Biochemist: The target is lipid A deacylase from Methylopumilus: MKKQILLSCLSLYLAPHLLCAQESNGLGIDSVSIEAGSSFSDKDKDTNMGRLGVQWNWNEPLYKNNSIVLKGYWDATVGYWHTEDSAGTHSVGDFGITPVLRLQANGSEKFVPYVELGIGAHYLTEKTITQNKQFSTNFQFGDHIAAGIKFGEHDAFAIAYRLQHLSNAGIDHPNPGINFHQIRLEYNF

The starting design is an antibody Fv: VH: QVQLVQSGAEVKKPGASVKVSCKASGYTFTKHAINWMRQAPGQGLEWMGWINAGSGITKYADKFQGRVTFTLDTSISTAYMELSRLRSDDTAVYYCARFDVPYNSFGYWGQGTLVTVSS VL: DVVMTQSPLSLPVTLGQPASISCRSSQSLEELYGTALLHWYLQKPGQSPQLLIYKVSNRFSGVPDRFSGSGSGTDFTLKISRVEAEDVGVYYCMQSLQEPYTFGQGTKLEIK

In silico complex, binder last:
Amino acid sequence: MKKQILLSCLSLYLAPHLLCAQESNGLGIDSVSIEAGSSFSDKDKDTNMGRLGVQWNWNEPLYKNNSIVLKGYWDATVGYWHTEDSAGTHSVGDFGITPVLRLQANGSEKFVPYVELGIGAHYLTEKTITQNKQFSTNFQFGDHIAAGIKFGEHDAFAIAYRLQHLSNAGIDHPNPGINFHQIRLEYNF
Amino acid sequence: QVQLVQSGAEVKKPGASVKVSCKASGYTFTKHAINWMRQAPGQGLEWMGWINAGSGITKYADKFQGRVTFTLDTSISTAYMELSRLRSDDTAVYYCARFDVPYNSFGYWGQGTLVTVSS
Amino acid sequence: DVVMTQSPLSLPVTLGQPASISCRSSQSLEELYGTALLHWYLQKPGQSPQLLIYKVSNRFSGVPDRFSGSGSGTDFTLKISRVEAEDVGVYYCMQSLQEPYTFGQGTKLEIK
């Protein structure tokens, strides 16, 4: 409650007097997530990361038939990146907003497989990621693919493997980018 | 101003250990890593690894893995390098240096510590 | 490991004349979006190494403008436009792209 209310209250103060955290779940949050991962394809430095997220489902599926459902959601995230190298410790805060498309099986199975694609906006608190990797912009695009399964009562839980790339898409240089592989856990209300 | 001051020269016999100190001043010690290099007489420089002065995390070059240990005393802003099971080819000047991200290199070096290993 | 090869290893120079030192790496030193992570150090007699040039061509604080660096990929050059007596010592190139960081063999510059 305490941290969830604080996050909800911070969100509410950007939209005056929606006040969902004070009276009810008025923000309409549909799920929460935690994720962890590390960078890959870098030459000699690994960056480790953790991320917390809250999600809002779009109102209607984009497509649905007897086999599949294509749906969307907004993902709002706060993350932390950490690298140790010959220069010292590099820590980065990562704030993100991502529209995500999820294609999932349509059925009453015990386990519901899905895949995801997302392209979002991220703001980084630091541009030095490692001793050798420096971004030119605090803003980065973050694009990802993921595969996972939903399970438990009412499909409340999900676990996924993610591949995410961040870069500024050539807006400015240097633009080395970073690739993460991640495990994501999700709880649906 | 940034300054790294090392301990004095040492003479050791084969099989012994040596511990070299590197005292830092002029900057926040715990926000940086200390790297160690050595230079055998008439030879080039060789990187040995680093220690993060804030976290205590270490990285050792493969050649020295198992024989070198880096430690800290943060209360006196000092890093230590200990090299064990000394051989005659460990005779060298040992340097500490700070890695600086803007230069992506070593902008500040200690004065060096000569370690002589002879029977 | 990245092997760094310097030439010449010994460089006698007349005072006031130019000098040039070459450094070649066994693999490209370019990071994805920046200049090569190649640096030059001078070790004067009896002293520790001092940074001269970082990232190929940038002079470190206090380094005279008679020192310049150039190159890309695997081939790099340090130039001294007019050698002075204080320039005597051993010059090293060094790469910091990947661990272990490696130095060239050194070029001993002497006044003839």

How does it sit on the target?

Structural biologist: Every structure and binding change here is a computational prediction, not an observation. Numbering runs sequentially along each chain; H: and L: mark the antibody's heavy and light chains, and unprefixed residues are the target's.

The Fv mainly grips two stretches. Along Glu84 to Thr89, H:Ala33, H:Trp50 and H:Phe99 supply packing, while H:Asn35 and H:Asn52 make hydrogen bonds. The loop carrying Gln131 and Asn132 bonds to H:Asn104 and the backbone of L:Leu97, and L:Tyr101 bridges both stretches. Elsewhere, L:Glu99 forms a salt bridge with Lys45, and L:Tyr33 rests against Asn175 and Pro176.

Biochemist: Call the running best the template, beginning with this design. What does L:L37I do?

Structural biologist: Computed binding is essentially unchanged, so the template stays. In CDR-L1, leucine lies against Asn132, whereas isoleucine, branching nearer the backbone, only grazes it. H:Val101 meanwhile picks up Thr128. Either the leucine contact matters little or the new one compensates.

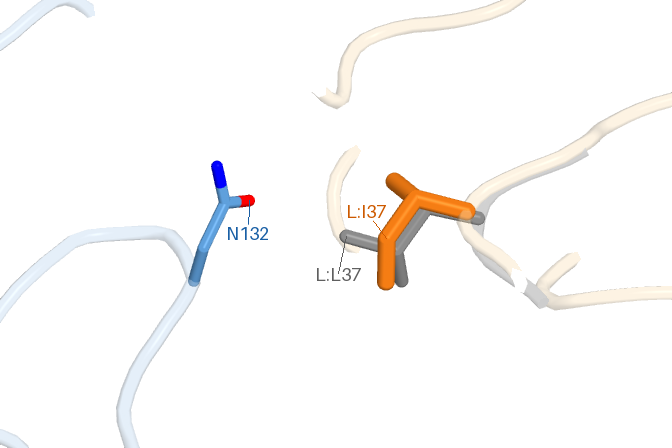
L:L37I beside Asn132, with the old side chain gray, the new one orange and the target's residues blue. Here and below, any dashes link polar atoms that lie close in one sampled model; the description keeps to bonds found in a majority of the models.

Biochemist: What about H:F99L, in CDR-H3?

Structural biologist: The modelled interface improves, and this mutant becomes the template. Phenylalanine touches Ser86, Ala87 and Gln131; leucine keeps the latter two. H:Ala33 gains a backbone-to-backbone hydrogen bond with Ala87, and H:Val101 meets Thr128 and Gln134. A smaller, still hydrophobic side chain may let the neighbouring loops settle closer.

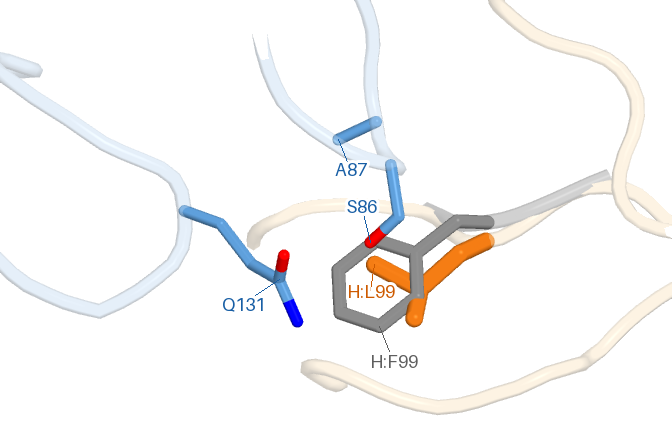
H:F99L with Ser86, Ala87 and Gln131.

Biochemist: And H:L99N+H:N104K?

Structural biologist: Computed binding goes down sharply, and neither swap is kept. In the template, H:Leu99 nestles against Ala87 and Gln131, while H:Asn104, also in CDR-H3, hydrogen-bonds to Gln131 and Asn132. The mutant cannot be placed reliably, so its contacts are unknown. Making the leucine polar could hurt, as could replacing a short amide with a long cation.

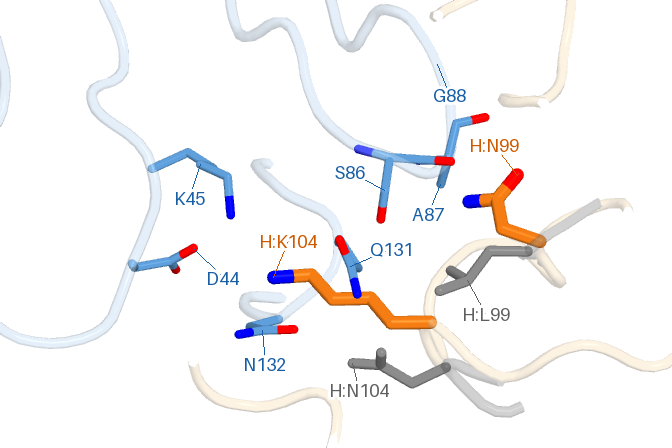
H:L99N+H:N104K laid onto the template's pose, near Ser86, Ala87, Gln131 and Asn132.

Biochemist: How does H:A33Q+L:E99Q fare?

Structural biologist: It underperforms badly in silico, leaving the template as it is. H:Ala33 in CDR-H1 sits close against Ser86 and Ala87, where glutamine may not fit. In CDR-L3, neutralizing L:Glu99 removes the charge that pairs with Lys45. With no trustworthy pose and both swaps made together, I cannot apportion the loss.

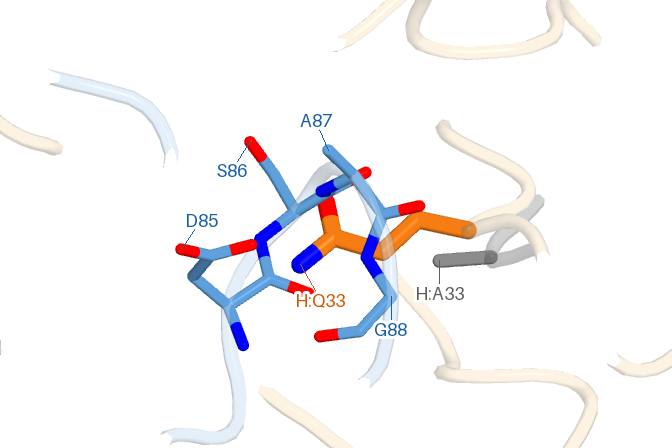
H:A33Q overlaid on the template's pose, with Asp85, Ser86, Ala87 and Gly88.

Biochemist: What happens with H:I57Y in CDR-H2?

Structural biologist: The modelled interface holds about level, and the swap is not carried forward. Isoleucine leans on Glu84, in a target strand, while tyrosine hardly reaches it. That suggests hydrophobic contact with this acidic residue contributes little.

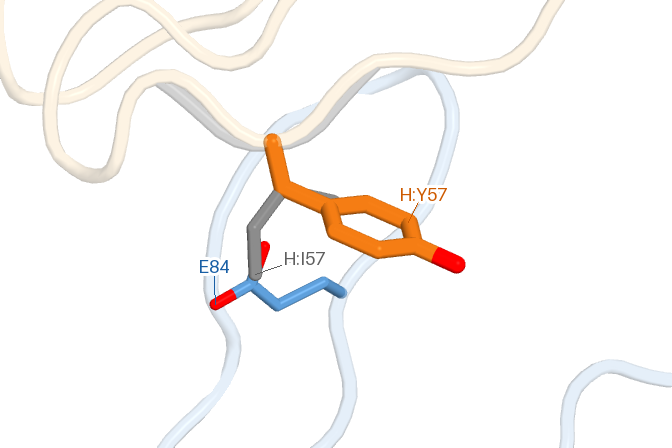
H:I57Y next to Glu84.

Biochemist: And H:N104L+L:Y101R?

Structural biologist: This is expected to be a much weaker binder, so it is dropped. Leucine cannot reproduce the side-chain hydrogen bonds of H:Asn104, and arginine replaces the CDR-L3 tyrosine that bonds to Ser86 and Gln131. Both swaps disturb partners of Gln131, a plausible cause, although no dependable structure emerges to confirm it.

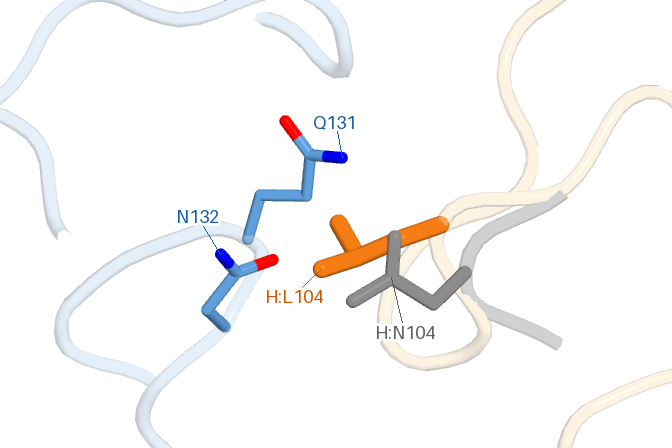
H:N104L placed on the template's pose, with Gln131 and Asn132.

Biochemist: What does H:N52H+H:V101Y give?

Structural biologist: The modelled interface deteriorates severely, and the template stands. H:Asn52 in CDR-H2 normally bonds to Glu84 and Thr89 and lies against Gly88; H:Val101 in CDR-H3 contacts Thr128 and Gln134. Both replacements bring larger rings, which might crowd the site or misalign those bonds. The mutant's placement is too uncertain to say.

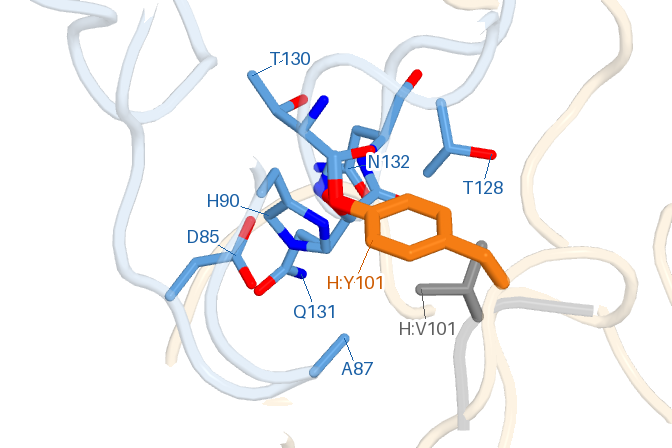
H:V101Y amid target residues including Thr128, Thr130 and Gln131.

Biochemist: What about L:Y101R alone?

Structural biologist: Computed binding falls steeply, so tyrosine stays. Its ring rests on Ser86 while it hydrogen-bonds to both Ser86 and Gln131. Arginine can donate hydrogen bonds too, but it is flexible and charged, and probably cannot recreate that bridge. No convincing pose results, and this swap is evidently damaging even with H:Asn104 intact.

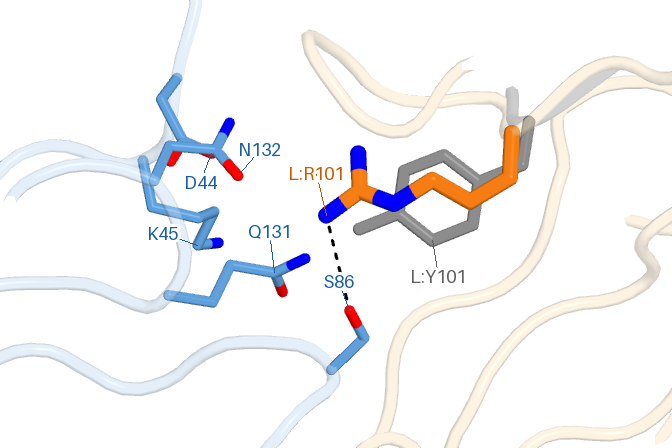
L:Y101R with Lys45, Ser86, Gln131 and nearby target residues.

Biochemist: And H:N104R by itself?

Structural biologist: It underperforms by a wide margin in silico and is set aside. Asparagine fits against Gln131, bonding to its backbone and side chain as well as to Asn132. Where arginine would sit is unresolved, but it is likely too long for a network arranged around a compact amide.

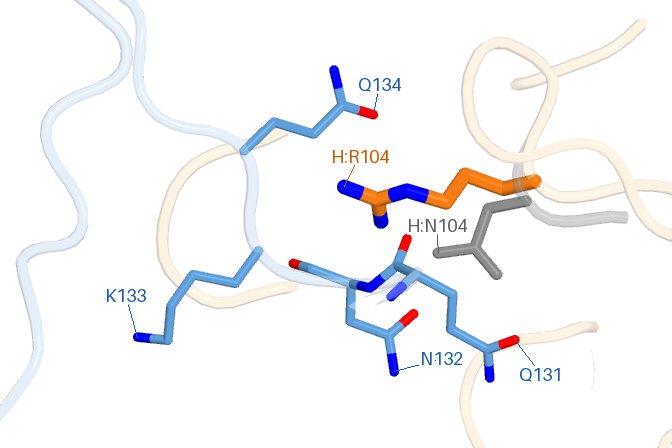
H:N104R beside Gln131, Asn132, Lys133 and Gln134.

Biochemist: How does H:H32Y+L:E31L compare?

Structural biologist: It is expected to be a stronger binder, and both swaps enter the template. In CDR-H1, tyrosine only brushes Ala87 and Gly88, just as histidine does. In CDR-L1, leucine settles against Asn132, which glutamate scarcely contacts. The visible gain is therefore on the light chain, where an uncharged side chain may be easier to bury, but neither swap is tested alone, so the credit belongs to the pair.

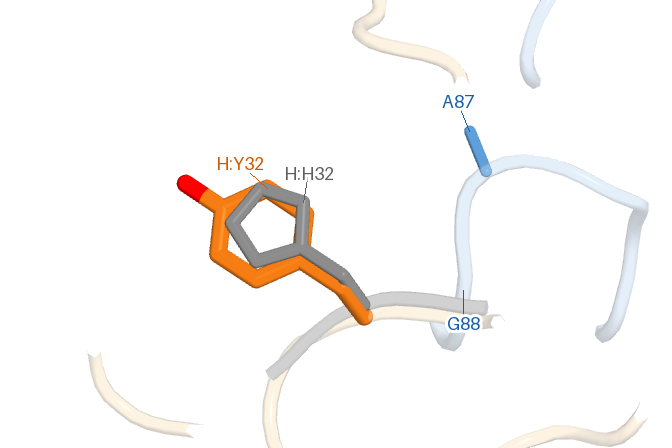
H:H32Y with Ala87 and Gly88.

Biochemist: What does H:N104D do?

Structural biologist: Computed binding goes down, and asparagine is retained. Aspartate is nearly the same size, yet it loses the hydrogen bonds and merely skims Gln131, Asn132 and Gln134. H:Val101 also leaves Thr128, and new contacts from L:Tyr33 to His173 and Pro174 do not make up the difference. Size alone seems insufficient: the loop probably needs the neutral amide, which donates hydrogen bonds as a carboxylate cannot.

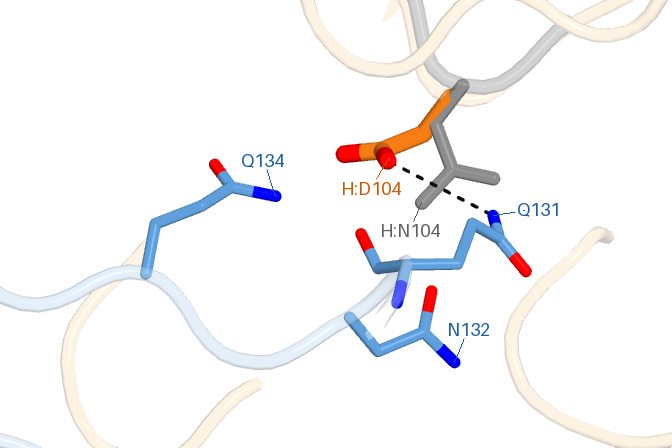
H:N104D near Gln131, Asn132 and Gln134.

Biochemist: And L:S96D, in CDR-L3?

Structural biologist: The modelled interface deteriorates, so serine remains. Either residue makes only glancing contact with Gln131 and Asn132, but the neighbours change. H:Leu99 and H:Asn104 lose their packing against Gln131, and H:Asn104 also loses a hydrogen bond to it, although L:Leu37 gains contact with Asn132. The added charge may unsettle the arrangement around Gln131 indirectly.

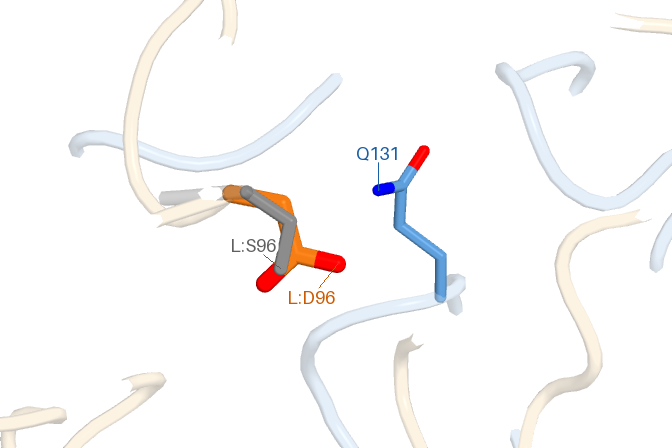
L:S96D beside Gln131.

Biochemist: What comes of H:I57T?

Structural biologist: It outperforms the template in silico and takes its place. Threonine keeps isoleucine's contact with Glu84 and adds a hydrogen bond to it, while H:Asn52 slips away from Gly88. Tyrosine also has a hydroxyl yet brings no gain here, so the advantage probably lies in holding that group on a short side chain, within reach of the carboxylate.

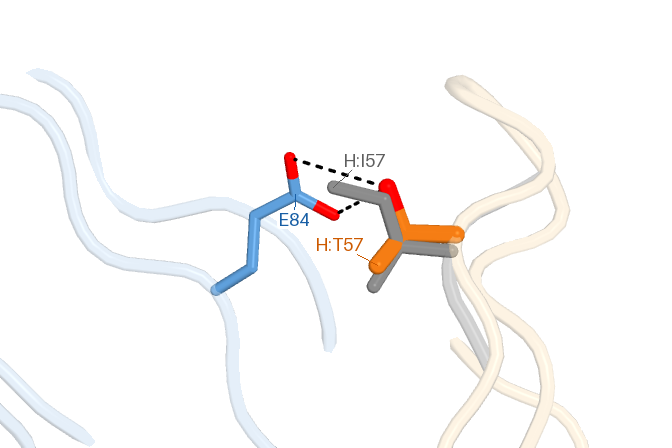
H:I57T with Glu84.

Biochemist: And H:Y32W+H:N52W?

Structural biologist: Computed binding drops a long way, and neither swap is adopted. H:Tyr32 has little contact with Ala87 and Gly88, whereas H:Asn52 bonds to Glu84 and Thr89. Tryptophans could break those bonds or crowd this stretch, but the mutant has no reliable pose. Both mutants that alter H:Asn52 fare poorly, though each carries another swap.

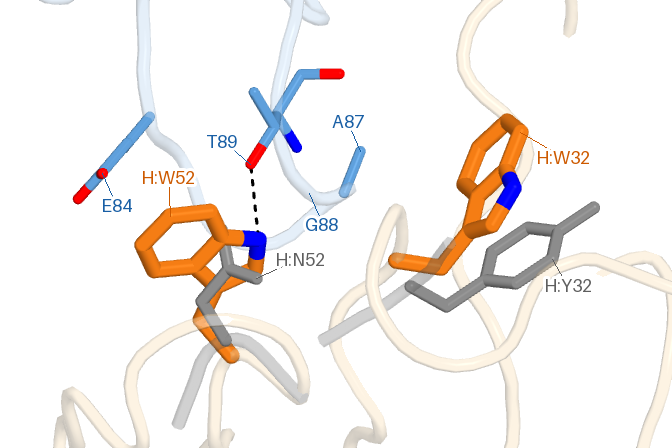
H:Y32W+H:N52W with Glu84, Ala87, Gly88 and Thr89.

Biochemist: Which design is best overall?

Structural biologist: The one carrying H:H32Y+H:I57T+H:F99L+L:E31L, expected to be a far stronger binder than the start, with a confidently predicted interface: VH: QVQLVQSGAEVKKPGASVKVSCKASGYTFTKYAINWMRQAPGQGLEWMGWINAGSGTTKYADKFQGRVTFTLDTSISTAYMELSRLRSDDTAVYYCARLDVPYNSFGYWGQGTLVTVSS VL: DVVMTQSPLSLPVTLGQPASISCRSSQSLELLYGTALLHWYLQKPGQSPQLLIYKVSNRFSGVPDRFSGSGSGTDFTLKISRVEAEDVGVYYCMQSLQEPYTFGQGTKLEIK

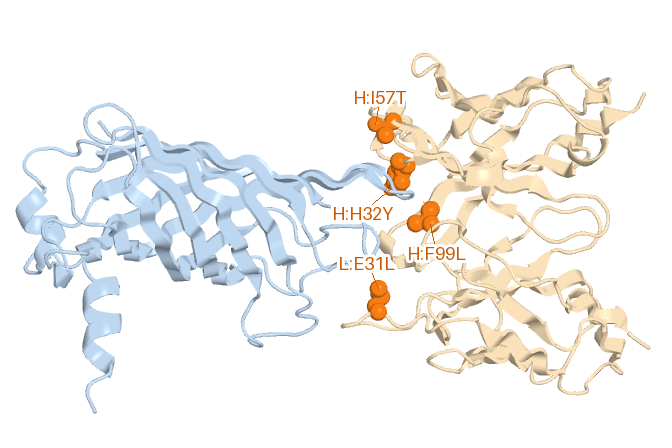
The whole final complex, with the target pale blue, the binder pale orange and side chains that differ from the start as orange spheres.

Biochemist: So what does this target want from a binder?

Structural biologist: The predictions favor well-placed, neutral hydrogen-bonding groups supported by snug packing. The clearest preferences are asparagine at H:104, facing Gln131 and Asn132, and tyrosine at L:101, linking Ser86 to Gln131. Glu84 suits short polar partners: H:Thr57, joined in the final model by H:Asn52 and H:Ser55. Leucine is favored over phenylalanine at H:99, and L:Leu31 with H:Tyr32 is favored as a pair.

The best design also keeps small H:Ala33 and polar H:Asn35 at Ser86, H:Trp50 along Glu84 to Ser86, L:Tyr33 against Pro174 to Pro176, and acidic L:Glu99 opposite Lys45, though none is tested alone. The predictions argue against charged replacements around Gln131, at H:104, L:101 or L:96, and, more tentatively because those swaps come in pairs, against extra bulk at H:33 and H:52.